# Editing a helical minibinder against a Hamadaea DUF4259 protein

The target, a DUF4259 domain-containing protein from Hamadaea, possibly one domain of it: MGTWDAGPFDNDDAADWLDDLASSDPAEWSDIIAETLTTVVDYEDYLEFPEAAEAVAAAAVVASQLPGMAAYSPEVLDDDGELDFSQALRDLAVQALDRVTGEDSEWRELWSDGDDSAFEVVRELRAALAAS

The starting 93-residue minibinder: SSIIEEVRRRIERTGNKRLENVIGRHAEYLDKYLNSEDEERKRGRGLMALLALNLLRRKLIEYIEEVGGESEEDKELLELVEEMVRIYRKAIQ

Predicted complex (target, then binder):
Amino acid sequence: MGTWDAGPFDNDDAADWLDDLASSDPAEWSDIIAETLTTVVDYEDYLEFPEAAEAVAAAAVVASQLPGMAAYSPEVLDDDGELDFSQALRDLAVQALDRVTGEDSEWRELWSDGDDSAFEVVRELRAALAAS
Amino acid sequence: SSIIEEVRRRIERTGNKRLENVIGRHAEYLDKYLNSEDEERKRGRGLMALLALNLLRRKLIEYIEEVGGESEEDKELLELVEEMVRIYRKAIQ
């Protein structure tokens, strides 16, 4: 039950999103990631868990390409080279992570009754993204 | 009928959409947990099912406070949800 199931790709919504990304053309990945993150950043009502979980997964993919963050690189996305996500996309990921852990978020409410592991993951992702 | 079906029916009578959403989340993850063949996927689904149940309990307490008190029906619903917590914490281990 503990911390080892709170990773950014461990829940079904995140895992399914990742599989869909991996099935698409790598040339489309930045656009798909941006769309996922924008959905959450622009979300005006109570943020539901599926959209929030997808945004955390998207942020983790972006962060995984940063120095020291390769542990977040999912095997399913192995390809022939490193991906170079733009500064705009990294900034968008920070905004999305803030929305997910902020007010009116099912993601925040669900994890608030667990241990702190999911919040620790987001803090680590956010710190790397913001410093980049 | 299962305890989950009884709780769902009672929650539907409240008309509270957030409670309906949360019990739905619990049921979805529990169903996936019970049908999992992959131990890592199963473990994650179990965790999510328990988190949703904890959230349901918390939101139900908030709902009861918002409606100005505790009817006998609301007390019974809370007791059912607390029993679900005990049952599924043990079963999902």

The site was an acidic surface comprising the target's Thr3–Asp5 loop, helical Asp12 and Asp13, the Tyr46–Pro50 stretch and a helix carrying Glu106, Glu109, Leu110, Trp111 and Asp113. The binder met it with helices 2 and 3. All structures and effects here were computed, not measured. Each mutant was built on, and compared with, the best design so far, the incumbent.

## R41F + L55F + R58Q

On binder helix 3, Arg41 paired with target Asp12, Leu55 packed against Glu109 and Leu110, and Arg58 held Asp113 and the Glu109 backbone. Computed binding fell sharply, leaving no reliable pose. Removing two salt bridges to so acidic a surface was plausibly costly.

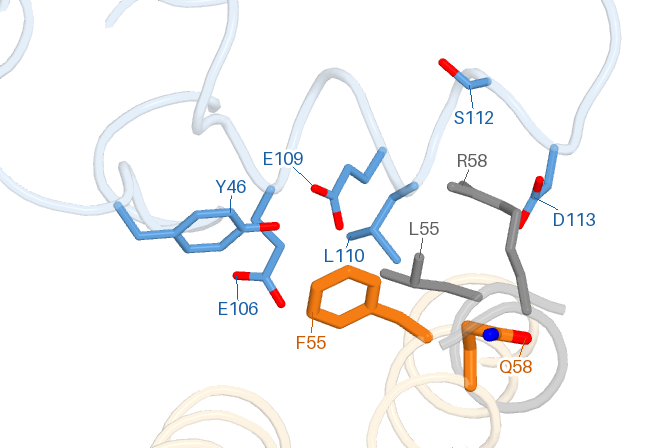
L55F and R58Q near Glu109, Leu110 and Asp113, with old side chains gray, new ones orange and target residues blue. The close-ups each come from a single predicted structure, whose polar contacts are dashed; the text follows the consensus of the predictions, so the two can differ.

## K42R + L55Y

Binder Lys42 had no steady partner, while Leu55 lay on target Glu109 and Leu110. Computed binding went far down, and the mutant could not be placed confidently. Since K42R kept its charge, the bulky tyrosine was the likelier culprit.

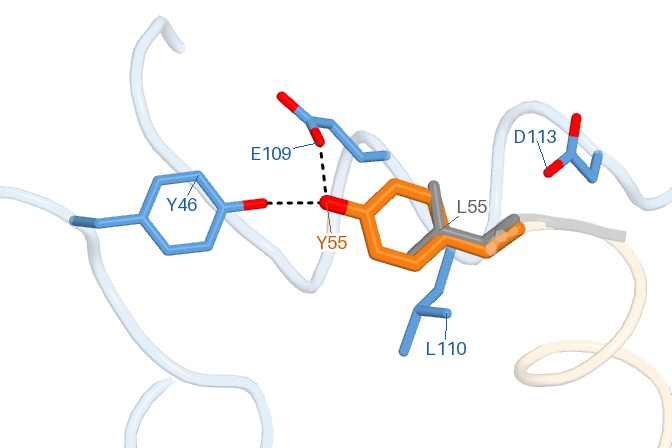
L55Y beside target Glu109 and Leu110.

## R41I + N54F + L55H

These edits replaced the binder's Arg41 bridge to Asp12, Asn54 against Asp113 and Leu55 against Glu109 and Leu110. The result was a steep drop in computed binding and an uncertain pose. Phenylalanine probably made a poor neighbor for a carboxylate, and a salt bridge was forfeited too.

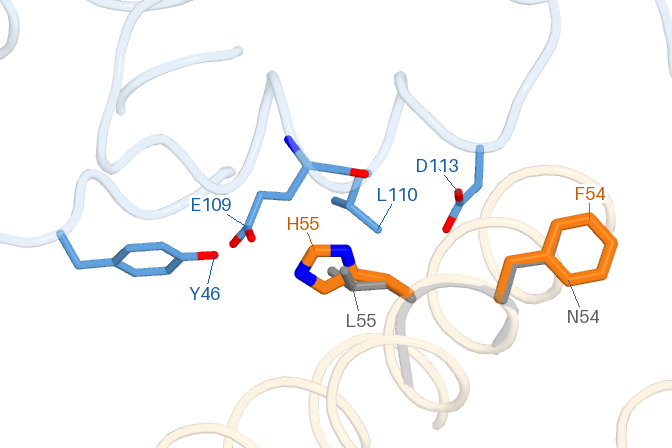
L55H and N54F, overlaid on the earlier pose, with target Glu109, Leu110 and Asp113.

## R43Y + G44N + L51E

In helix 3, Arg43 rested on target Trp4, Gly44 grazed Asp5 and Leu51 packed on Trp111. Computed binding dropped heavily. Tyr43 touched Thr3, Asn44 hydrogen-bonded to the Asp10 backbone, and Glu51 lay against Leu110 instead of Trp111. A carboxylate on a hydrophobic patch amid acids likely outweighed the new bond.

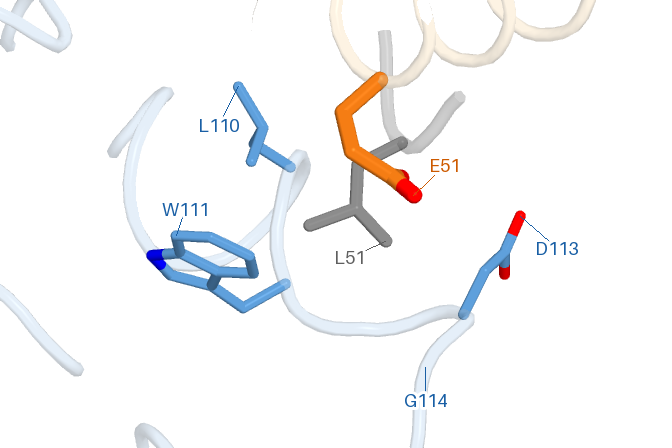
L51E beside target Leu110 and Trp111.

## R45E + L51F

Binder Arg45 formed a salt bridge with Asp12, and Leu51 sat on Trp111. This mutant lost much of its computed binding and had no dependable pose. Charge reversal would turn attraction to Asp12 into repulsion, though the larger ring at 51 may also have contributed.

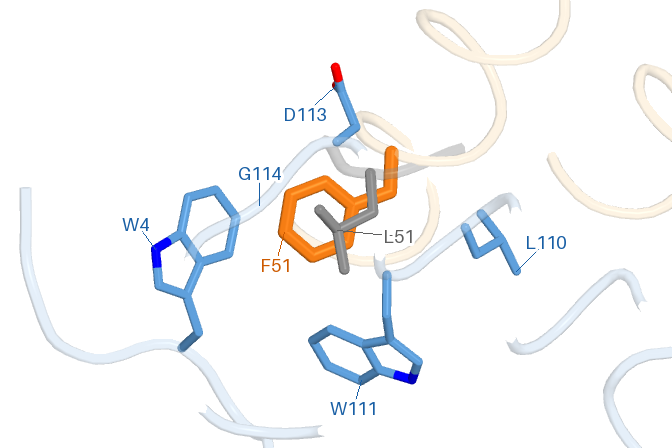
L51F near target Trp4, Leu110 and Trp111.

## R25F + Y29I + Q93K

On helix 2, Arg25 packed on target Pro50 and paired with Glu106, while Tyr29 hydrogen-bonded to Asp13; terminal Gln93 had no steady contact. Computed binding plunged, and the pose became uncertain. Neither hydrophobic replacement could supply the polar bond it displaced.

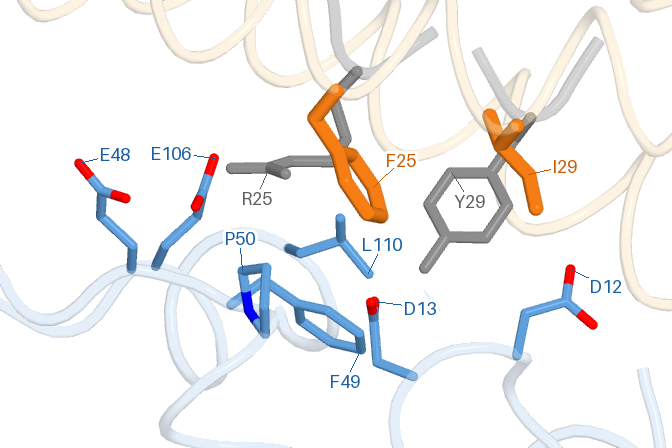
R25F and Y29I with target Asp13, Pro50 and Glu106.

## R25N + L47K + N54S

Binder Arg25 reached Pro50 and Glu106, Leu47 covered Met1, Asp5 and Trp111, and Asn54 touched Asp113. Down went computed binding, by a wide margin, with no credible placement. Asparagine was presumably too short, and lacked the charge, to stand in for Arg25.

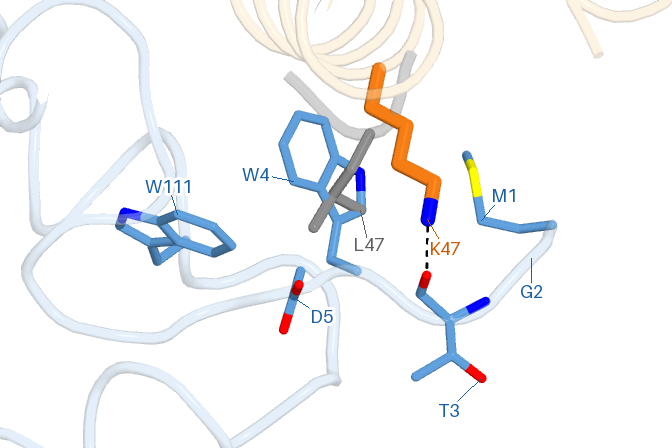
L47K near target Met1, Asp5 and Trp111.

## N21K + Y29K

In helix 2, Asn21 only brushed target Glu48, and Tyr29 bonded to Asp13. Computed binding went down. Both lysines nevertheless formed salt bridges, Lys21 with Glu48 and Lys29 with Asp13, while binder Leu55 lost Leu110. Exposed ion pairs may gain little after shedding water, so extra bridges need not help.

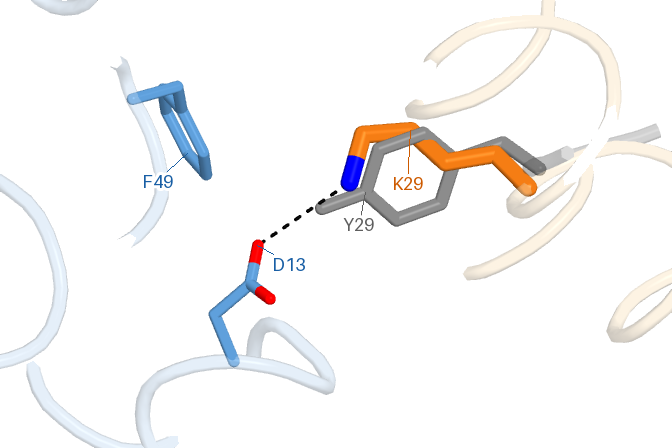
Y29K beside target Asp13 and Phe49.

## Y29K + E40S + L47P

Binder Tyr29 bonded to Asp13, Glu40 skimmed Asp5, and Leu47 packed on Met1, Asp5 and Trp111. A large fall in computed binding followed, without a trustworthy pose. Proline lacks the amide hydrogen a helix needs and probably distorted helix 3.

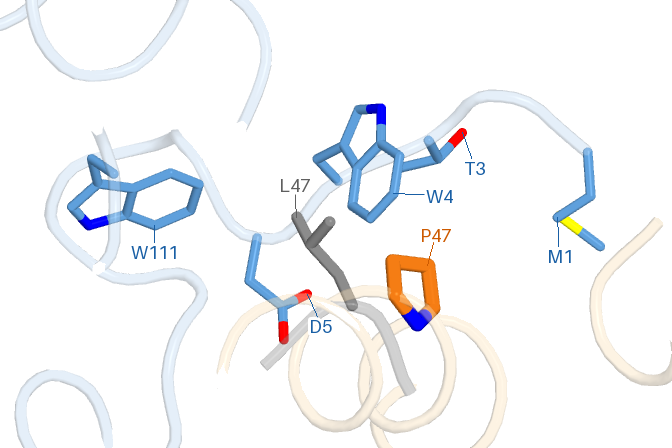
L47P near target Trp4, Asp5 and Trp111.

## E20K + M48P + D74L

Of these binder residues, only Met48 had steady partners, target Phe49 and Trp111. Computed binding collapsed, and no convincing pose emerged. Proline likely both disturbed helix 3 and withdrew a flexible hydrophobic side chain from the aromatic rings.

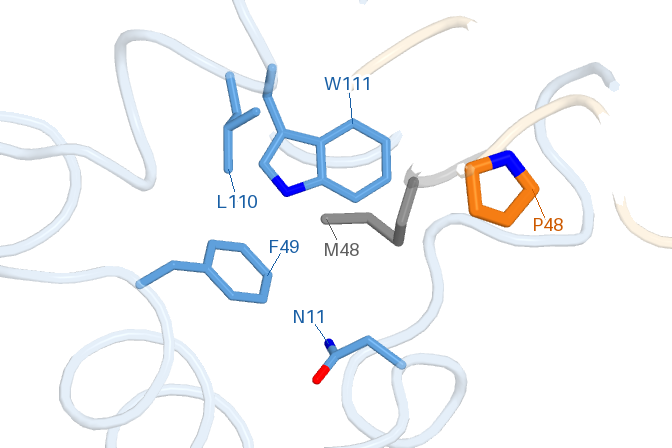
M48P, overlaid on the earlier pose, with target Phe49 and Trp111.

## L50Y + L51I

Binder Leu50 touched target Met1, and Leu51 touched Trp111. The pair sent computed binding far down and left the placement unresolved. Isoleucine branches nearer the backbone than leucine and may have fitted poorly, but the tyrosine could equally have been responsible.

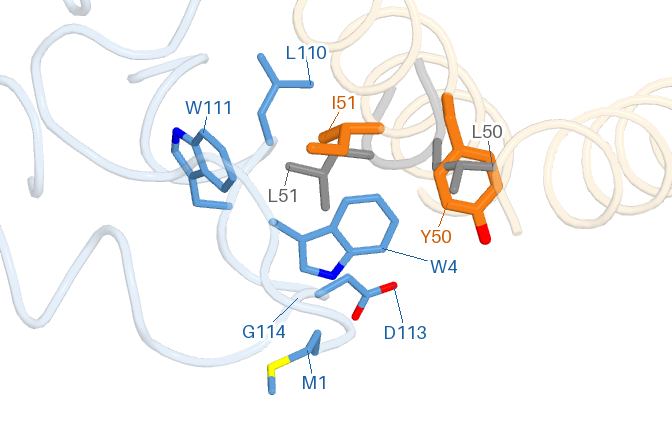
L51I and L50Y near target Met1, Trp4 and Trp111.

## M48T + L50E + L55Q

All three binder residues made packing contacts: Met48 with Phe49 and Trp111, Leu50 with Met1, and Leu55 with Glu109 and Leu110. Computed binding sank a long way, with no reliable pose. Turning them polar presumably stripped away much of helix 3's hydrophobic face.

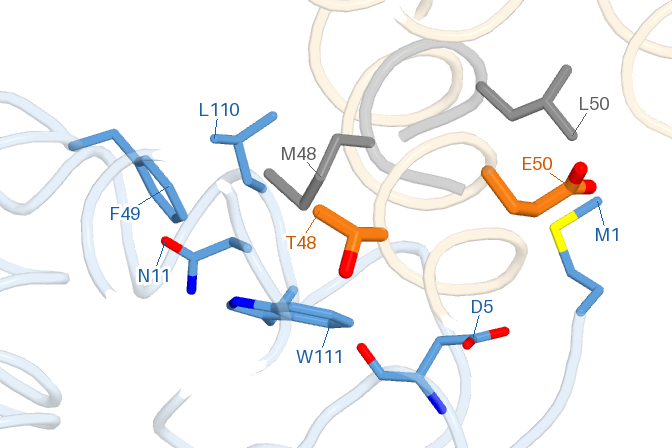
M48T and L50E, overlaid on the earlier pose, with target Met1, Phe49 and Trp111.

## R25M + R43I + G44K

Binder Arg25 engaged Pro50 and Glu106, Arg43 leaned on Trp4, and Gly44 hardly reached Asp5. Computed binding declined. Met25 packed on Phe49, Glu106 and Leu110, Ile43 had no steady partner, and Lys44 bridged to Asp5 and Asp10. These gains apparently failed to repay the loss of both arginines.

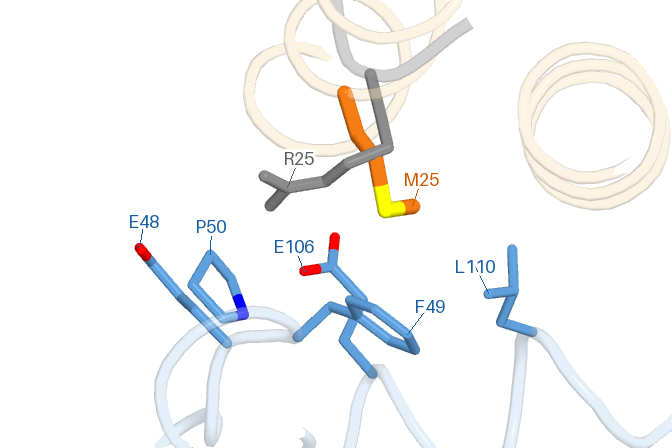
R25M among target Phe49, Glu106 and Leu110.

## R25V + M48Q

Here binder Arg25, against Pro50 and Glu106, changed along with Met48, against Phe49 and Trp111. Computed binding fell steeply, and the pose was indeterminate. Valine could not form the salt bridge, and glutamine probably suited the aromatic patch less than methionine.

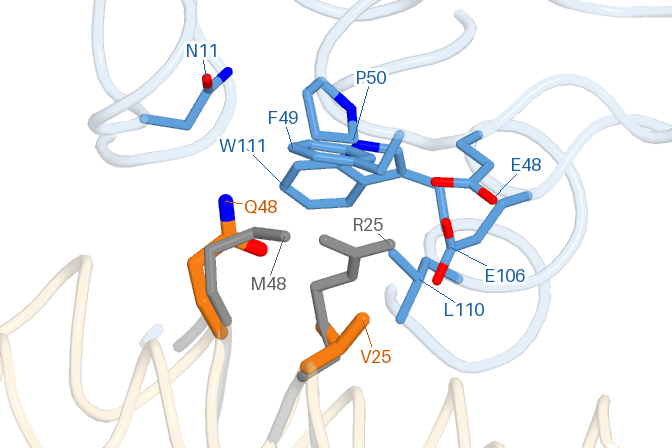
M48Q and R25V, overlaid on the earlier pose, with target Phe49, Glu106 and Trp111.

## N21G + L47Q + Y88E

Binder Asn21 grazed Glu48, Leu47 packed on Met1, Asp5 and Trp111, and Tyr88 in helix 4 had no steady contact. Computed binding went up, and this mutant became the incumbent, carrying all three edits forward.

Gln47 packed on Trp4 and Asp5 and hydrogen-bonded to the Asp5 backbone; Gly21 and Glu88 had no steady partners. Binder Arg25 added a bridge to Glu48, and Arg41 gained Ala15 and the Asp12 backbone. A neutral amide may suit this loop's exposed backbone better than leucine, lysine or proline, although no edit was tested alone.

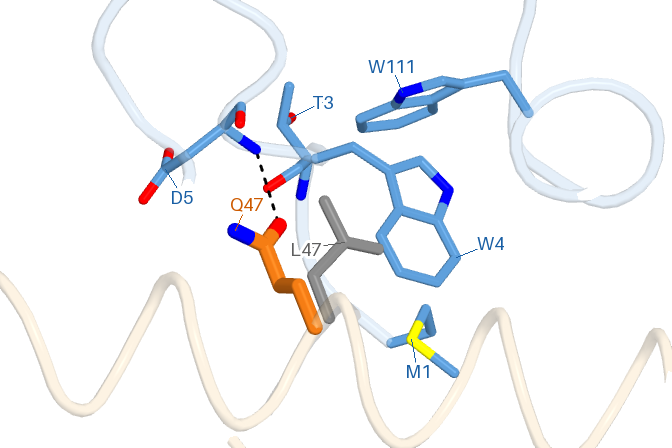
L47Q beside target Trp4 and Asp5.

## H26F + A49V

Neither His26 in binder helix 2 nor Ala49 in helix 3 touched the target steadily. Computed binding rose, and both edits joined the incumbent.

The new side chains also stayed off the target. Binder Gln47 gained a hydrogen bond to the Thr3 backbone, while Tyr29 lost Asp13, Lys32 lost its bridge to Asp12, and Arg41 lost its backbone bond. Better packing within the binder is possible, but the contacts did not explain the gain.

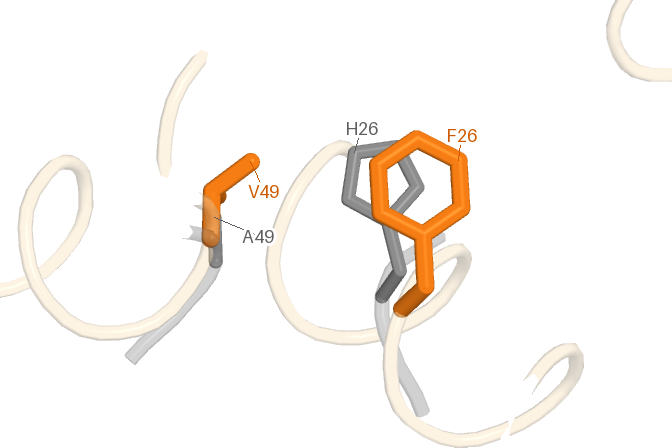
H26F and A49V, with no target residue near enough to draw.

## I23V + Y33F + L55F

Binder Ile23 and Tyr33 lacked steady target contacts, and Leu55 still lay on Glu109 and Leu110. Computed binding dropped substantially. Phe55 kept those partners and Arg41 gained bridges to Asp16 and Asp19, but Gln47 lost its Thr3 bond. The larger ring may have shifted helix 3.

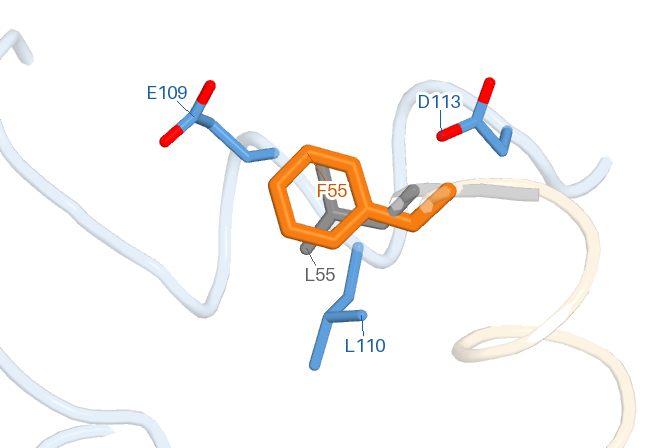
L55F beside target Glu109, Leu110 and Asp113.

## G46K + L55F

Gly46 in binder helix 3 had no steady partner, unlike Leu55 on Glu109 and Leu110. Computed binding came out lower. Lys46 found no partner either, and Phe55 retained leucine's. Again Arg41 reached Asp16 and Asp19 while Gln47 released Thr3, consistent with a similar shift.

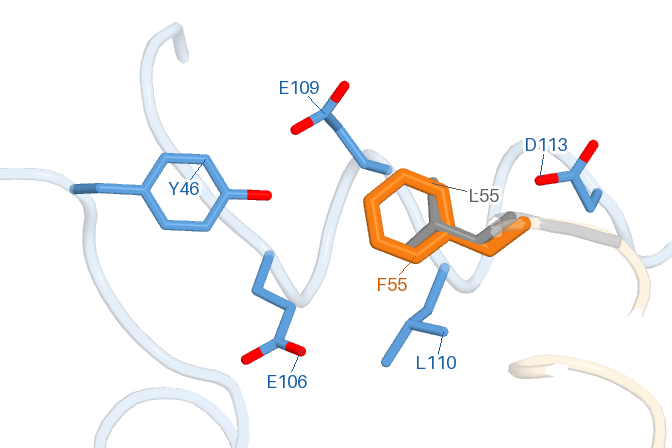
L55F with target Tyr46, Glu109 and Leu110.

## L55F + I64L

Binder Leu55, on Glu109 and Leu110, changed with Ile64, farther along helix 3 and off the interface. The loss in computed binding was large. Phe55 kept the same neighbors, Leu64 had no steady contact, and the Gln47–Thr3 bond vanished once more. That recurring loss implicated phenylalanine, though it always had companion edits.

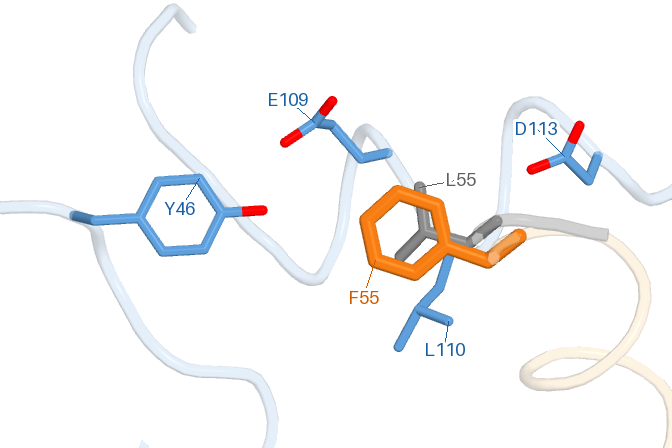
L55F near target Glu109, Leu110 and Asp113.

## What this target wants from a binder

The best design carried N21G + H26F + L47Q + A49V + Y88E, with computed binding far above the start and a confidently predicted interface.

Its sequence: SSIIEEVRRRIERTGNKRLEGVIGRFAEYLDKYLNSEDEERKRGRGQMVLLALNLLRRKLIEYIEEVGGESEEDKELLELVEEMVRIERKAIQ

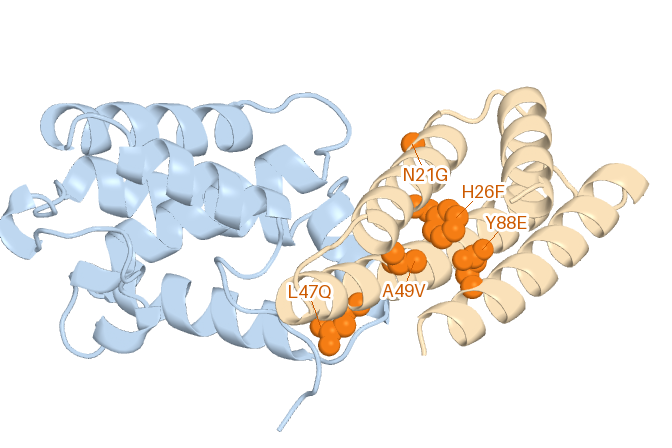
The final complex, target pale blue and binder pale orange, with side chains that differ from the start as orange spheres.

The predictions favored a hydrophobic center on helix 3: binder Met48 on target Phe49, Leu51 on Trp4, Leu110 and Trp111, and Leu55 on Glu109 and Leu110. Around it they favored long basic side chains facing acids: Arg25 to Glu48 and Glu106, Arg41 and Arg45 to Asp12, Arg43 to Asp5, Arg58 to Asp113, and Lys59 to Glu109. The best designs had a neutral amide, Gln47, bonding to the target's N-terminal backbone. The final one also kept Arg18 on Tyr46 and Asn54 on Asp113, with hydrophobic Phe26 and Val49 off the interface.

The predictions disfavored proline in helix 3, rings at 55, polar replacements in the hydrophobic center and removal of interface arginines, and added lysine bridges brought no net gain. Because every mutant combined edits, each single-position preference remains an inference.